The target was a LysR family transcriptional regulator from Enterobacteriaceae, possibly a single domain of it.

Target sequence: AQQNILALLHTFETAALHMSFTKAATTLSLTQGAVSQRMRSLESMLGFRLFIRMTRKLQLTDEGERLLSVLAFSLKRISDE

Starting antibody Fv, numbered sequentially along each chain: VH: QVQLVQSGAEVKKPGSSVKVSCKASGGSISSFSVSWVRQAPGQGLEWMGWIAPIFGMTNYAQKFQGRVIITADESSNTAYMELNSLKSEDTAVYYCAKLLVDDSDDDYDSGLGGFGIWGQGTMVTVSS VL: DIVLTQTPLSLPVSLGDQASISCRSSQSLLLPDGNNYLHWYLQKPGQSPKLLIYKASNRLSGVPDRFSGSGSGTDFTLKISRVEAEDLGVYFCSQDVTNLPYTFGAGTKLELK

Backbone model:
């Protein structure tokens, strides 16, 4: 459970920094579908959308921007071997 | 499927507090957010606030800010809503609810919908 | 907060009638992802609300196909093609276009004439 949550948050950070599920998938050695499903799982846990998903691009919601700001600092500090 | 079962009806005096529980089964409370929605007799629905399992994050409707405390206890798989400084207008049925997550794998859709799972409701009566 | 206005507040019907319920929003519920974040519920007497339709037009599994939702932006409609006794109750719309807060319409009571 804890490991799964950290993986979801890392996937979110990667997707948000690239603003692309496809590029995040490449970076993480995952399929685009797996990245999309991880983001759905995270959004379901949080109870709000992190992305607005358009045909050709992504946008972050206000909540997504806030989470990214917190995570960009915290995950670098928590990185495990 | 997740089910939400709430604590029983309560009768309270003005100025006191009430704490309503919402126990989850068929899923872990650590896997989804829980919202609280109330309904005064013969009235519509009013969202009160919510708790997410990550970081203990809460968000409260402005109307209840300062009077409501929403918590969760993973060990008992239970969420709680505490409403303080009760007034007669707080007489209502209080519901816990979980958002629907549809099974679409469409990249254009988060999968979140409206509240798909509701507790049975807890009647709280505030009278002198 | 986004205000949802339902009309009518009371809708008397006979069984077998077509029924139409309106929900109007003070702000657009359409986001650039193409979705309208408007949801419909039925609350039968003594029961919790039940979700019928999410994102304006998506019928929840198990909801009869006589229920349909339509509309976009600020104007939304729930239609029941042939009212049955089990459809009586209060219908609410809700929205979460800005994630939080959630807001609800005041409800439309579908009742027998």
């Amino acid at each position: 459970a804890q490991q799964n949550i950290l993986a979801l948050l890392h996937t979110f950070e990667t997707a948000a920094l690239h603003m692309s599920f496809t590029k995040a998938a490449t970076t993480l050695s995952l399929t685009q579908g797996a990245v999309s499903q991880r983001m759905r799982s995270l959004e379901s846990m949080l109870g709000f959308r992190l992305f607005i998903r358009m045909t050709r691009k992504l946008q972050l919601t206000d909540e997504g921007e806030r989470l990214l700001s917190v995570l960009a600092f915290s995950l670098k500090r928590i990185s495990d071997e | 499927q997740v089910q939400l079962v709430q604590s029983g009806a309560e009768v309270k005096k003005p100025g006191s507090s009430v704490k309503v529980s919402c126990k989850a089964s068929g899923g872990s409370i650590s896997s989804f957010s829980v919202s609280w929605v109330r309904q005064a007799p013969g009235q519509g629905l009013e969202w009160m606030g919510w708790i997410a399992p990550i970081f203990g994050m809460t968000n409260y409707a402005q109307k209840f800010q300062g009077r409501v405390i929403i918590t969760a206890d993973e060990s008992s798989n239970t969420a709680y809503m505490e409403l303080n400084s009760l007034k007669s207008e707080d007489t209502a049925v209080y519901y816990c609810a979980k958002l629907l997550v549809d099974d679409s794998d469409d990249d254009y859709d988060s999968g979140l919908g409206g509240f798909g799972i509701w507790g049975q409701g807890t009647m709280v009566t505030v009278s002198s | 907060d986004i205000v949802l206005t339902q009309t009518p507040l009371s809708l008397p019907v006979s069984l077998g009638d077509q029924a139409s319920i309106s929900c109007r929003s003070s702000q657009s519920l359409l986001l650039p992802d193409g979705n309208n974040y408007l949801h419909w519920y039925l609350q039968k007497p003594g029961q919790s609300p039940k979700l019928l339709i999410y994102k304006a037009s998506n019928r929840l599994s198990g909801v009869p196909d006589r229920f349909s939702g339509s509309g976009s932006g600020t104007d939304f409609t729930l239609k029941i093609s042939r009212v049955e006794a089990e459809d009586l109750g209060v219908y609410f719309c809700s929205q979460d276009v800005t994630n939080l807060p959630y807001t609800f319409g005041a409800g439309t009571k579908l009742e027998l004439k």

All structures and effects described here are a model's predictions, plausible but never checked by experiment.

The first variant was VH S30D+W50D, and it improved predicted binding. VH W50, in CDR-H2, had rested against target L46 and F48, whereas the aspartate made no lasting contact. VH I54 also left target L46, but VH F55 gained contact with target I5 and L42, and VH S33 formed a backbone-to-backbone hydrogen bond with target S44. Removing the bulky indole may have let these loops settle differently, although VH S30D, which only grazed target M45 before and after, could have contributed. This variant became the parent sequence.

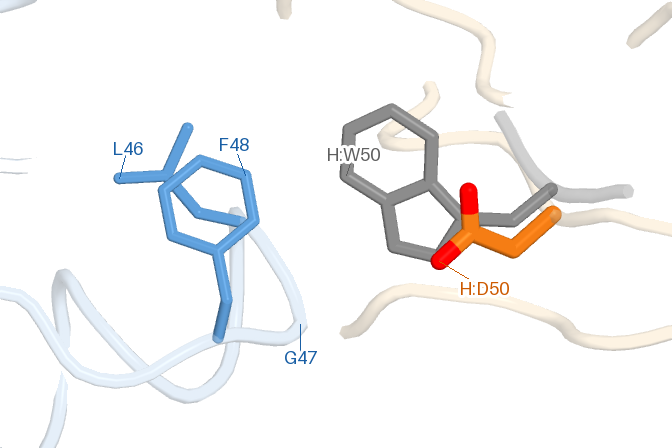
VH W50D beside target L46, G47 and F48, with the old side chain in gray, the new one in orange and target residues in blue. Only one of the repeated predictions is pictured each time, with dashes for its possible hydrogen bonds; only those that persist from model to model count as bonds in the text.

With VH S33Y + VL D96W, predicted binding was greatly reduced, and the antibody could not be placed reliably on the target. In the parent sequence, VH S33 made the backbone bond to target S44, while VL D96 held target R49 through a salt bridge and a backbone hydrogen bond. Tryptophan cannot supply that charge, and either aromatic ring may have been too large for its site.

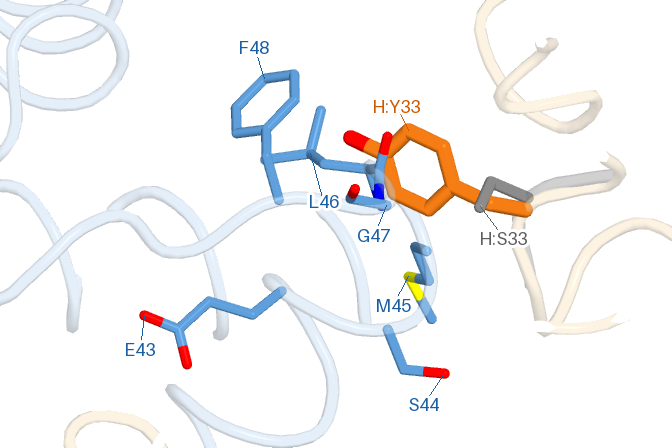
VH S33Y, laid onto the parent's pose, with target E43 through F48.

VH S28T + VL L31D+T98S had a strongly negative predicted effect. VL D31 formed a salt bridge with target R49, which the leucine had only brushed. VH position 28 stayed out of contact, and VL position 98 remained marginal. However, the antibody shifted toward target R66, L67 and L71, losing the VH S33 bond and the contacts of VH I54 and F55 with target M45 and I5. The new salt bridge apparently could not compensate.

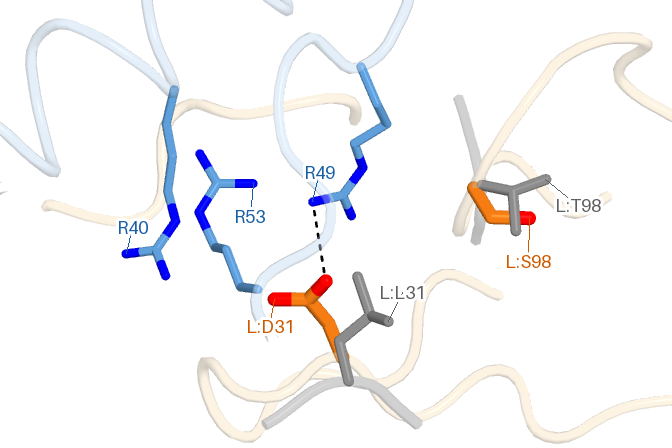
VL L31D+T98S with target R40, R49 and R53, the old binder laid onto the new pose.

The single substitution VH S31V, in CDR-H1, sharply reduced predicted binding. The serine had lain at the edge of target S44 and M45, and the valine only skimmed M45. Despite some new packing elsewhere, the VH S33 backbone bond disappeared, as did the contacts of VH F55 with target I5 and L42. A branched, nonpolar side chain probably disturbed how this loop met the target helix.

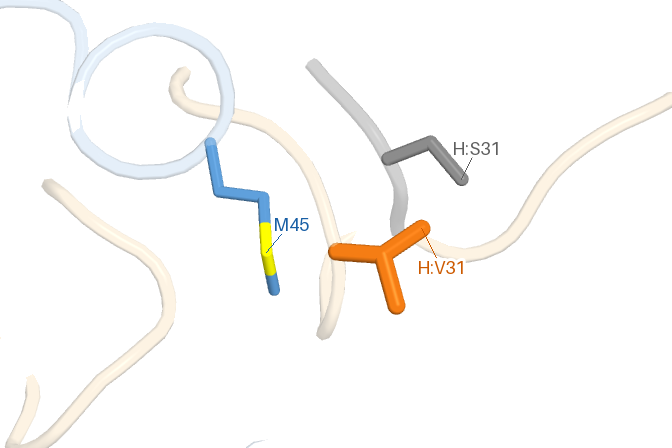
VH S31V next to target M45.

For VH F32Y + VL P32N+T98S, the predicted effect was large and negative. VL P32, in CDR-L1, had sat against target I52 and M54, a nonpolar patch suited to its ring, while the asparagine lay against target R53. The other two positions made only glancing contacts. The antibody moved, gaining hydrogen bonds to target R66 but losing the VH S33 bond, and no single substitution could be blamed.

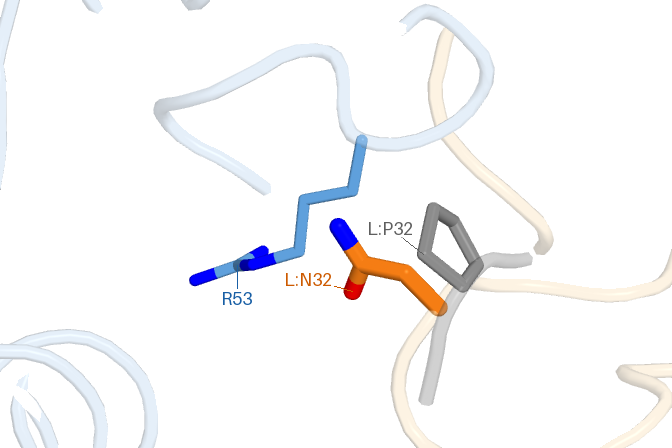
VL P32N with target R53, the old binder laid onto the new pose.

Next came VH G111D in CDR-H3, which reduced predicted binding substantially. The glycine had lightly touched target R40, and the aspartate lightly touched target E43. These contacts explained little, though repulsion between the acids or the loss of glycine's backbone freedom were possible causes.

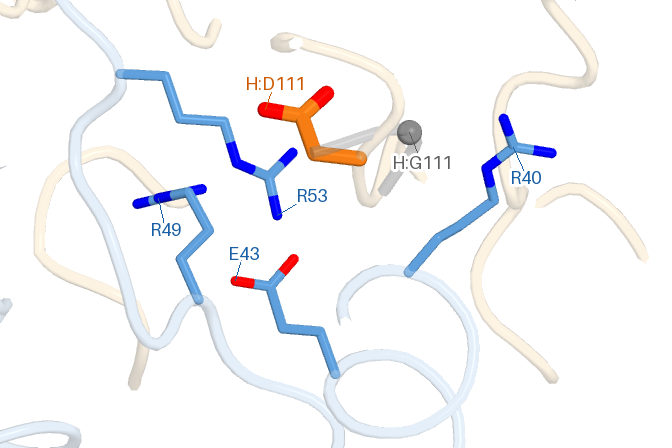
VH G111D among target R40, E43, R49 and R53.

VH S110Y + VL P32D+D33N left predicted binding much reduced, with no dependable binding orientation. VH S110 had been loosely surrounded by target R40, E43, R49 and R53, and the two VL residues had together covered target I52 and M54. Tyrosine may have crowded the first site, and a charge in place of proline may have suited the second poorly.

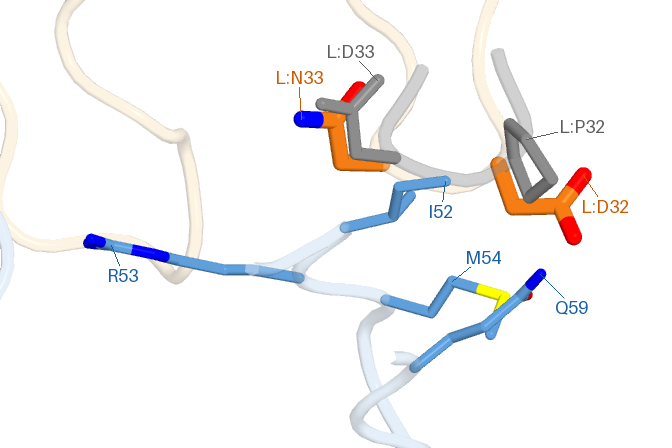
VL P32D+D33N, laid onto the parent's pose, with target I52, R53, M54 and Q59.

The predicted effect of VL D33T was negative. The aspartate had leaned on target I52, whereas the threonine met target R53. CDR-H3 gained hydrogen bonds to target R40 and E43, but VH D109 lost its backbone bond to target R53 and VL N99 lost a bond to target R49. The exchange suggested that this part of CDR-L1 was better placed against I52.

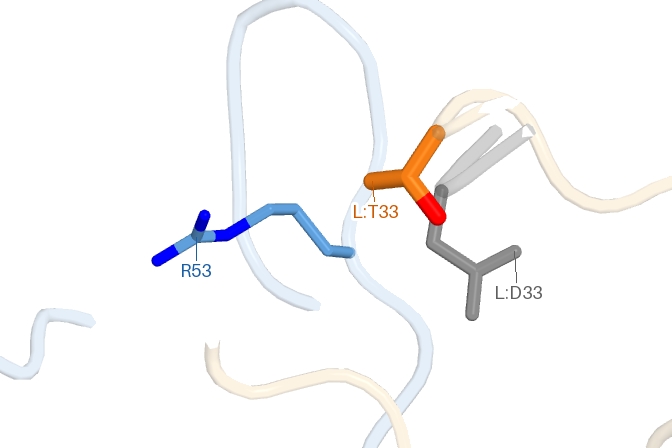
VL D33T with target R53, the old binder laid onto the new pose.

After VH D30K, predicted binding was essentially unchanged. Both side chains grazed target M45, and the lysine also just reached target Q2. Since reversing the charge mattered so little, this position seemed peripheral, which hinted that VH W50D had been the more important half of the first variant. The parent sequence kept its aspartate.

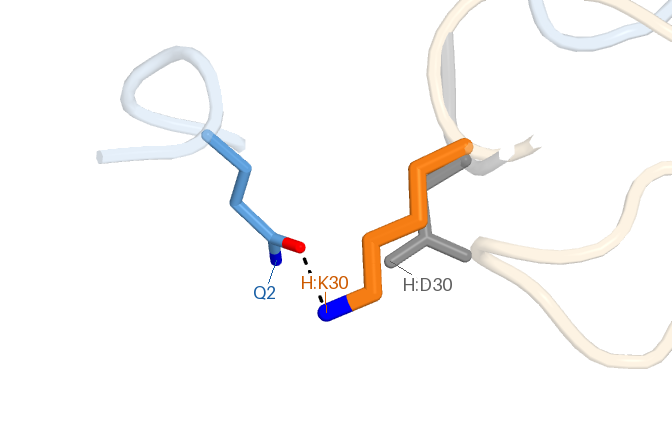
VH D30K near target Q2.

The pair VL Y37F+D96T markedly reduced predicted binding. Both original residues had engaged target R49. VL T96 kept the backbone hydrogen bond but could not form the salt bridge, and VL F37, lacking the tyrosine hydroxyl, retained only a faint contact. VL N99 also lost a hydrogen bond to the same arginine, and VL D33 came off target I52. The likely lesson was that R49 preferred polar, negatively charged surroundings, although the two substitutions were not separated.

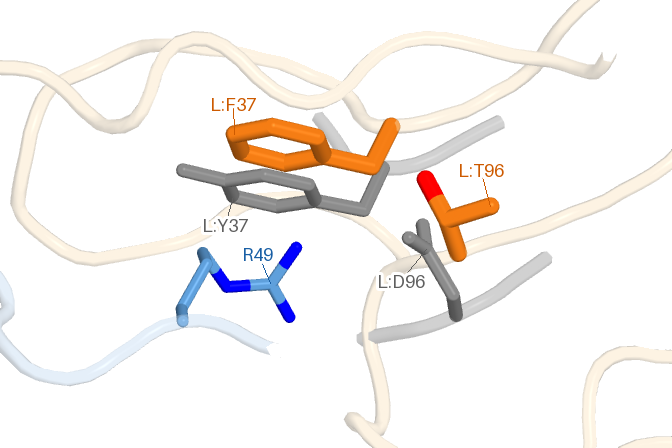
VL Y37F+D96T around target R49.

With VL N99G, in CDR-L3, the predicted effect was strongly negative. The asparagine had fitted against target F48, R49 and E63, hydrogen bonding to the latter two and to the backbone of R49. Glycine, having no side chain, kept just a trace of contact with R49. The antibody shifted, the VH S33 bond broke, and VH F55 moved from target I5 and L42 to L67 and V70. This one amide thus appeared to help position both chains.

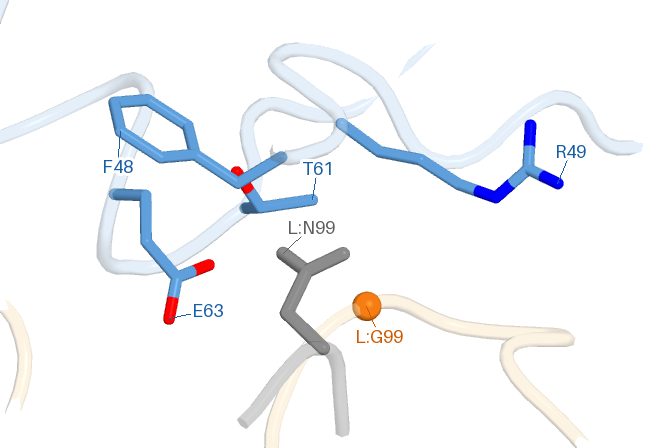
VL N99G with target F48, R49, T61 and E63.

VH Y108L, in CDR-H3, had a positive predicted effect. The tyrosine had hardly engaged target R53, whereas the leucine settled against target T55. The neighboring VH D109 gave up its backbone hydrogen bond to R53, so a better fit of the smaller aliphatic side chain may have outweighed that loss. VH Y108L joined VH S30D+W50D in the parent sequence.

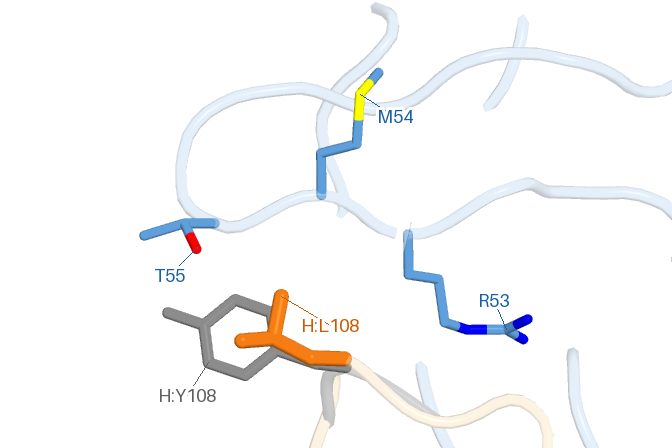
VH Y108L beside target R53, M54 and T55.

VH S104D + VL D33Y+Y37K greatly reduced predicted binding relative to the updated parent sequence. VL Y33 spread across target R53, M54 and T55 in place of the old contact with I52. VL K37 put a positive charge near target R49, where the tyrosine had packed, and VH D104 lacked the serine's backbone hydrogen bond to target R40. A backbone bond from VH S31 to target S44 also vanished. Repulsion and lost hydrogen bonds were both plausible causes.

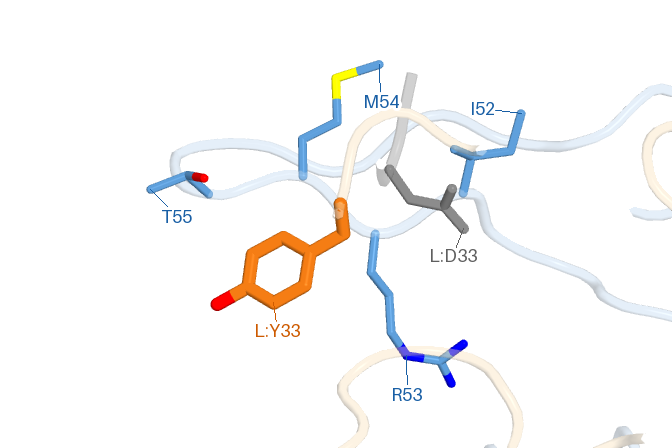
VL D33Y alongside target I52, R53, M54 and T55.

When VH D109S + VL L31Y+N99G was tried, predicted binding was reduced. The glycine again removed the network that VL N99 made with target F48, R49 and E63. Meanwhile, two marginal positions came into closer contact, VH S109 with target R53 and VL Y31 with target I52, although VL D33 lost its hold on I52. The new packing may have softened the loss of the asparagine without making up for it.

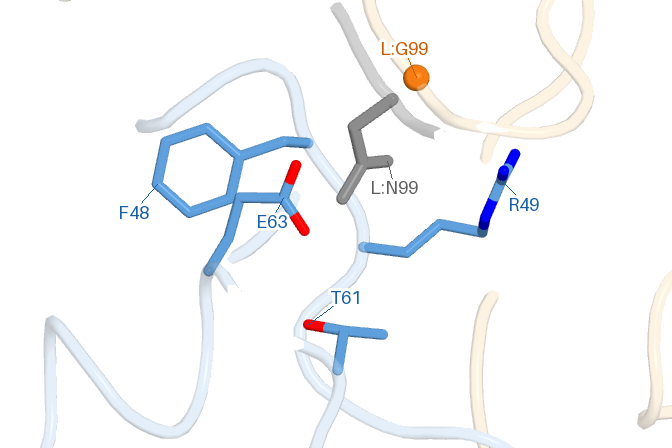
VL N99G facing target F48, R49, T61 and E63.

VH L99M+S104W produced a large drop in predicted binding. VH L99 had lain snugly over target G47, which the more flexible methionine scarcely reached. VH S104 had bonded through its backbone to target R40, while the tryptophan found no stable partner. VH L112 gained contact with target R49, evidently too little to compensate. Both replacements tried for VH S104 had lost the R40 bond, suggesting that serine supported the required loop shape.

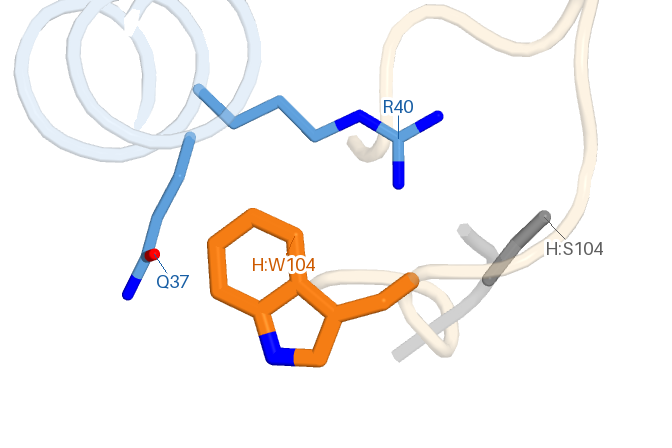
VH S104W near target Q37 and R40.

For VH I54Y+D109Y + VL Y37D, predicted binding was severely reduced, and no trustworthy complex emerged. VH I54 had rested on target I5 and M45, VH D109 had skirted target R40 and R53, and VL Y37 had supported target R49. The new tyrosines may have been too bulky, or the short aspartate may have been a poor stand-in for a ring, despite a charge complementary to arginine.

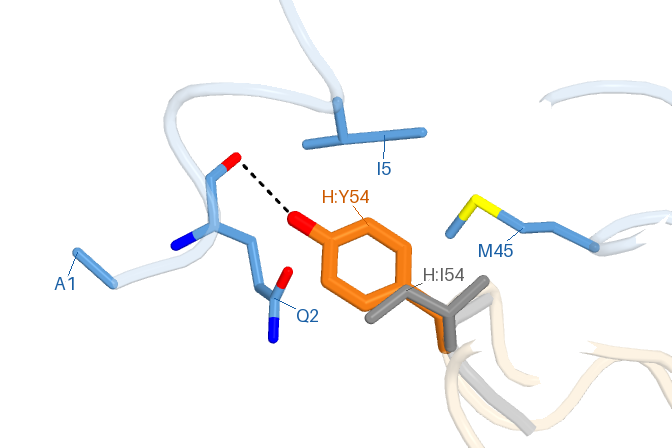
VH I54Y with target A1, Q2, I5 and M45.

VH I54V+D107E + VL P101Y improved predicted binding. VH V54 preserved the isoleucine's nonpolar contacts with target I5 and M45. VH D107 had hydrogen bonded to target Q32 and S36, and the longer glutamate kept the Q32 bond while lying against both residues. VL Y101, like the proline, made no persistent contact, but its neighbor VL L100 now reached target F48, and VL Y102 lost its bond to the backbone of target G47. Glutamate's reach or a reshaped CDR-L3 could have explained the gain, and all three substitutions were carried forward together.

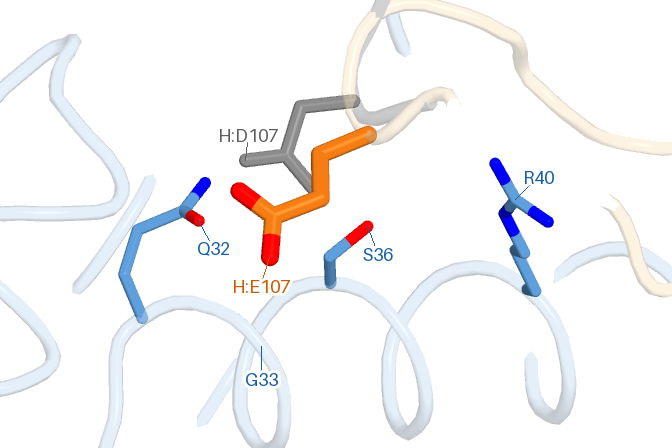
VH D107E beside target Q32, G33, S36 and R40.

That variant was the best overall, with predicted binding greatly improved over the start and a confidently modelled interface. It carried VH S30D+W50D+I54V+D107E+Y108L and VL P101Y.

Final sequence: VH: QVQLVQSGAEVKKPGSSVKVSCKASGGSIDSFSVSWVRQAPGQGLEWMGDIAPVFGMTNYAQKFQGRVIITADESSNTAYMELNSLKSEDTAVYYCAKLLVDDSDDELDSGLGGFGIWGQGTMVTVSS VL: DIVLTQTPLSLPVSLGDQASISCRSSQSLLLPDGNNYLHWYLQKPGQSPKLLIYKASNRLSGVPDRFSGSGSGTDFTLKISRVEAEDLGVYFCSQDVTNLYYTFGAGTKLELK

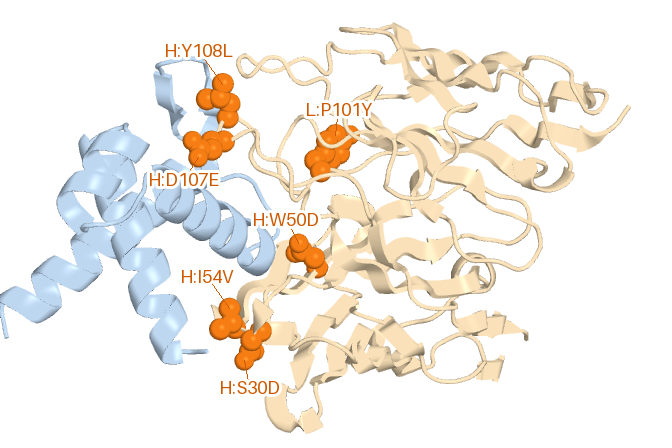
The whole final complex, with the target in pale blue, the binder in pale orange and side chains that differ from the start as orange spheres.

Taken together, the predictions favored a binder that surrounded target R49 with an acid at VL 96, a tyrosine at VL 37 and an asparagine at VL 99, the last also reaching target F48 and E63. On the hydrophobic surface formed by target I5, L9, L42, M45, L46 and F48, they favored nonpolar side chains at VH 52, 54, 55 and 57, probably with something smaller than tryptophan at VH 50. Serines at VH 31 and 33 suited the backbone bonds to target S44, and VL P32 and D33 suited the strand around target I52.

In CDR-H3, the favored design held target R40 through backbone bonds from VH D102, S104, D106 and D109, and met target Q32 and S36 with a glutamate at VH 107. It kept glycine at VH 111 and leucines at VH 99 and 112. Leucine was also preferred to tyrosine at VH 108, although its contact with target T55 was not among the main ones in the final complex.

The predictions argued most directly against VH S31V, VH G111D, VL D33T and VL N99G, each tested alone. Less directly, they argued against bulky aromatics at VH 33, 104 or 110, against losing the acid beside target R49, and against placing a positive charge there. New contacts gained by shifting the antibody and giving up the backbone bond to target S44 never improved predicted binding.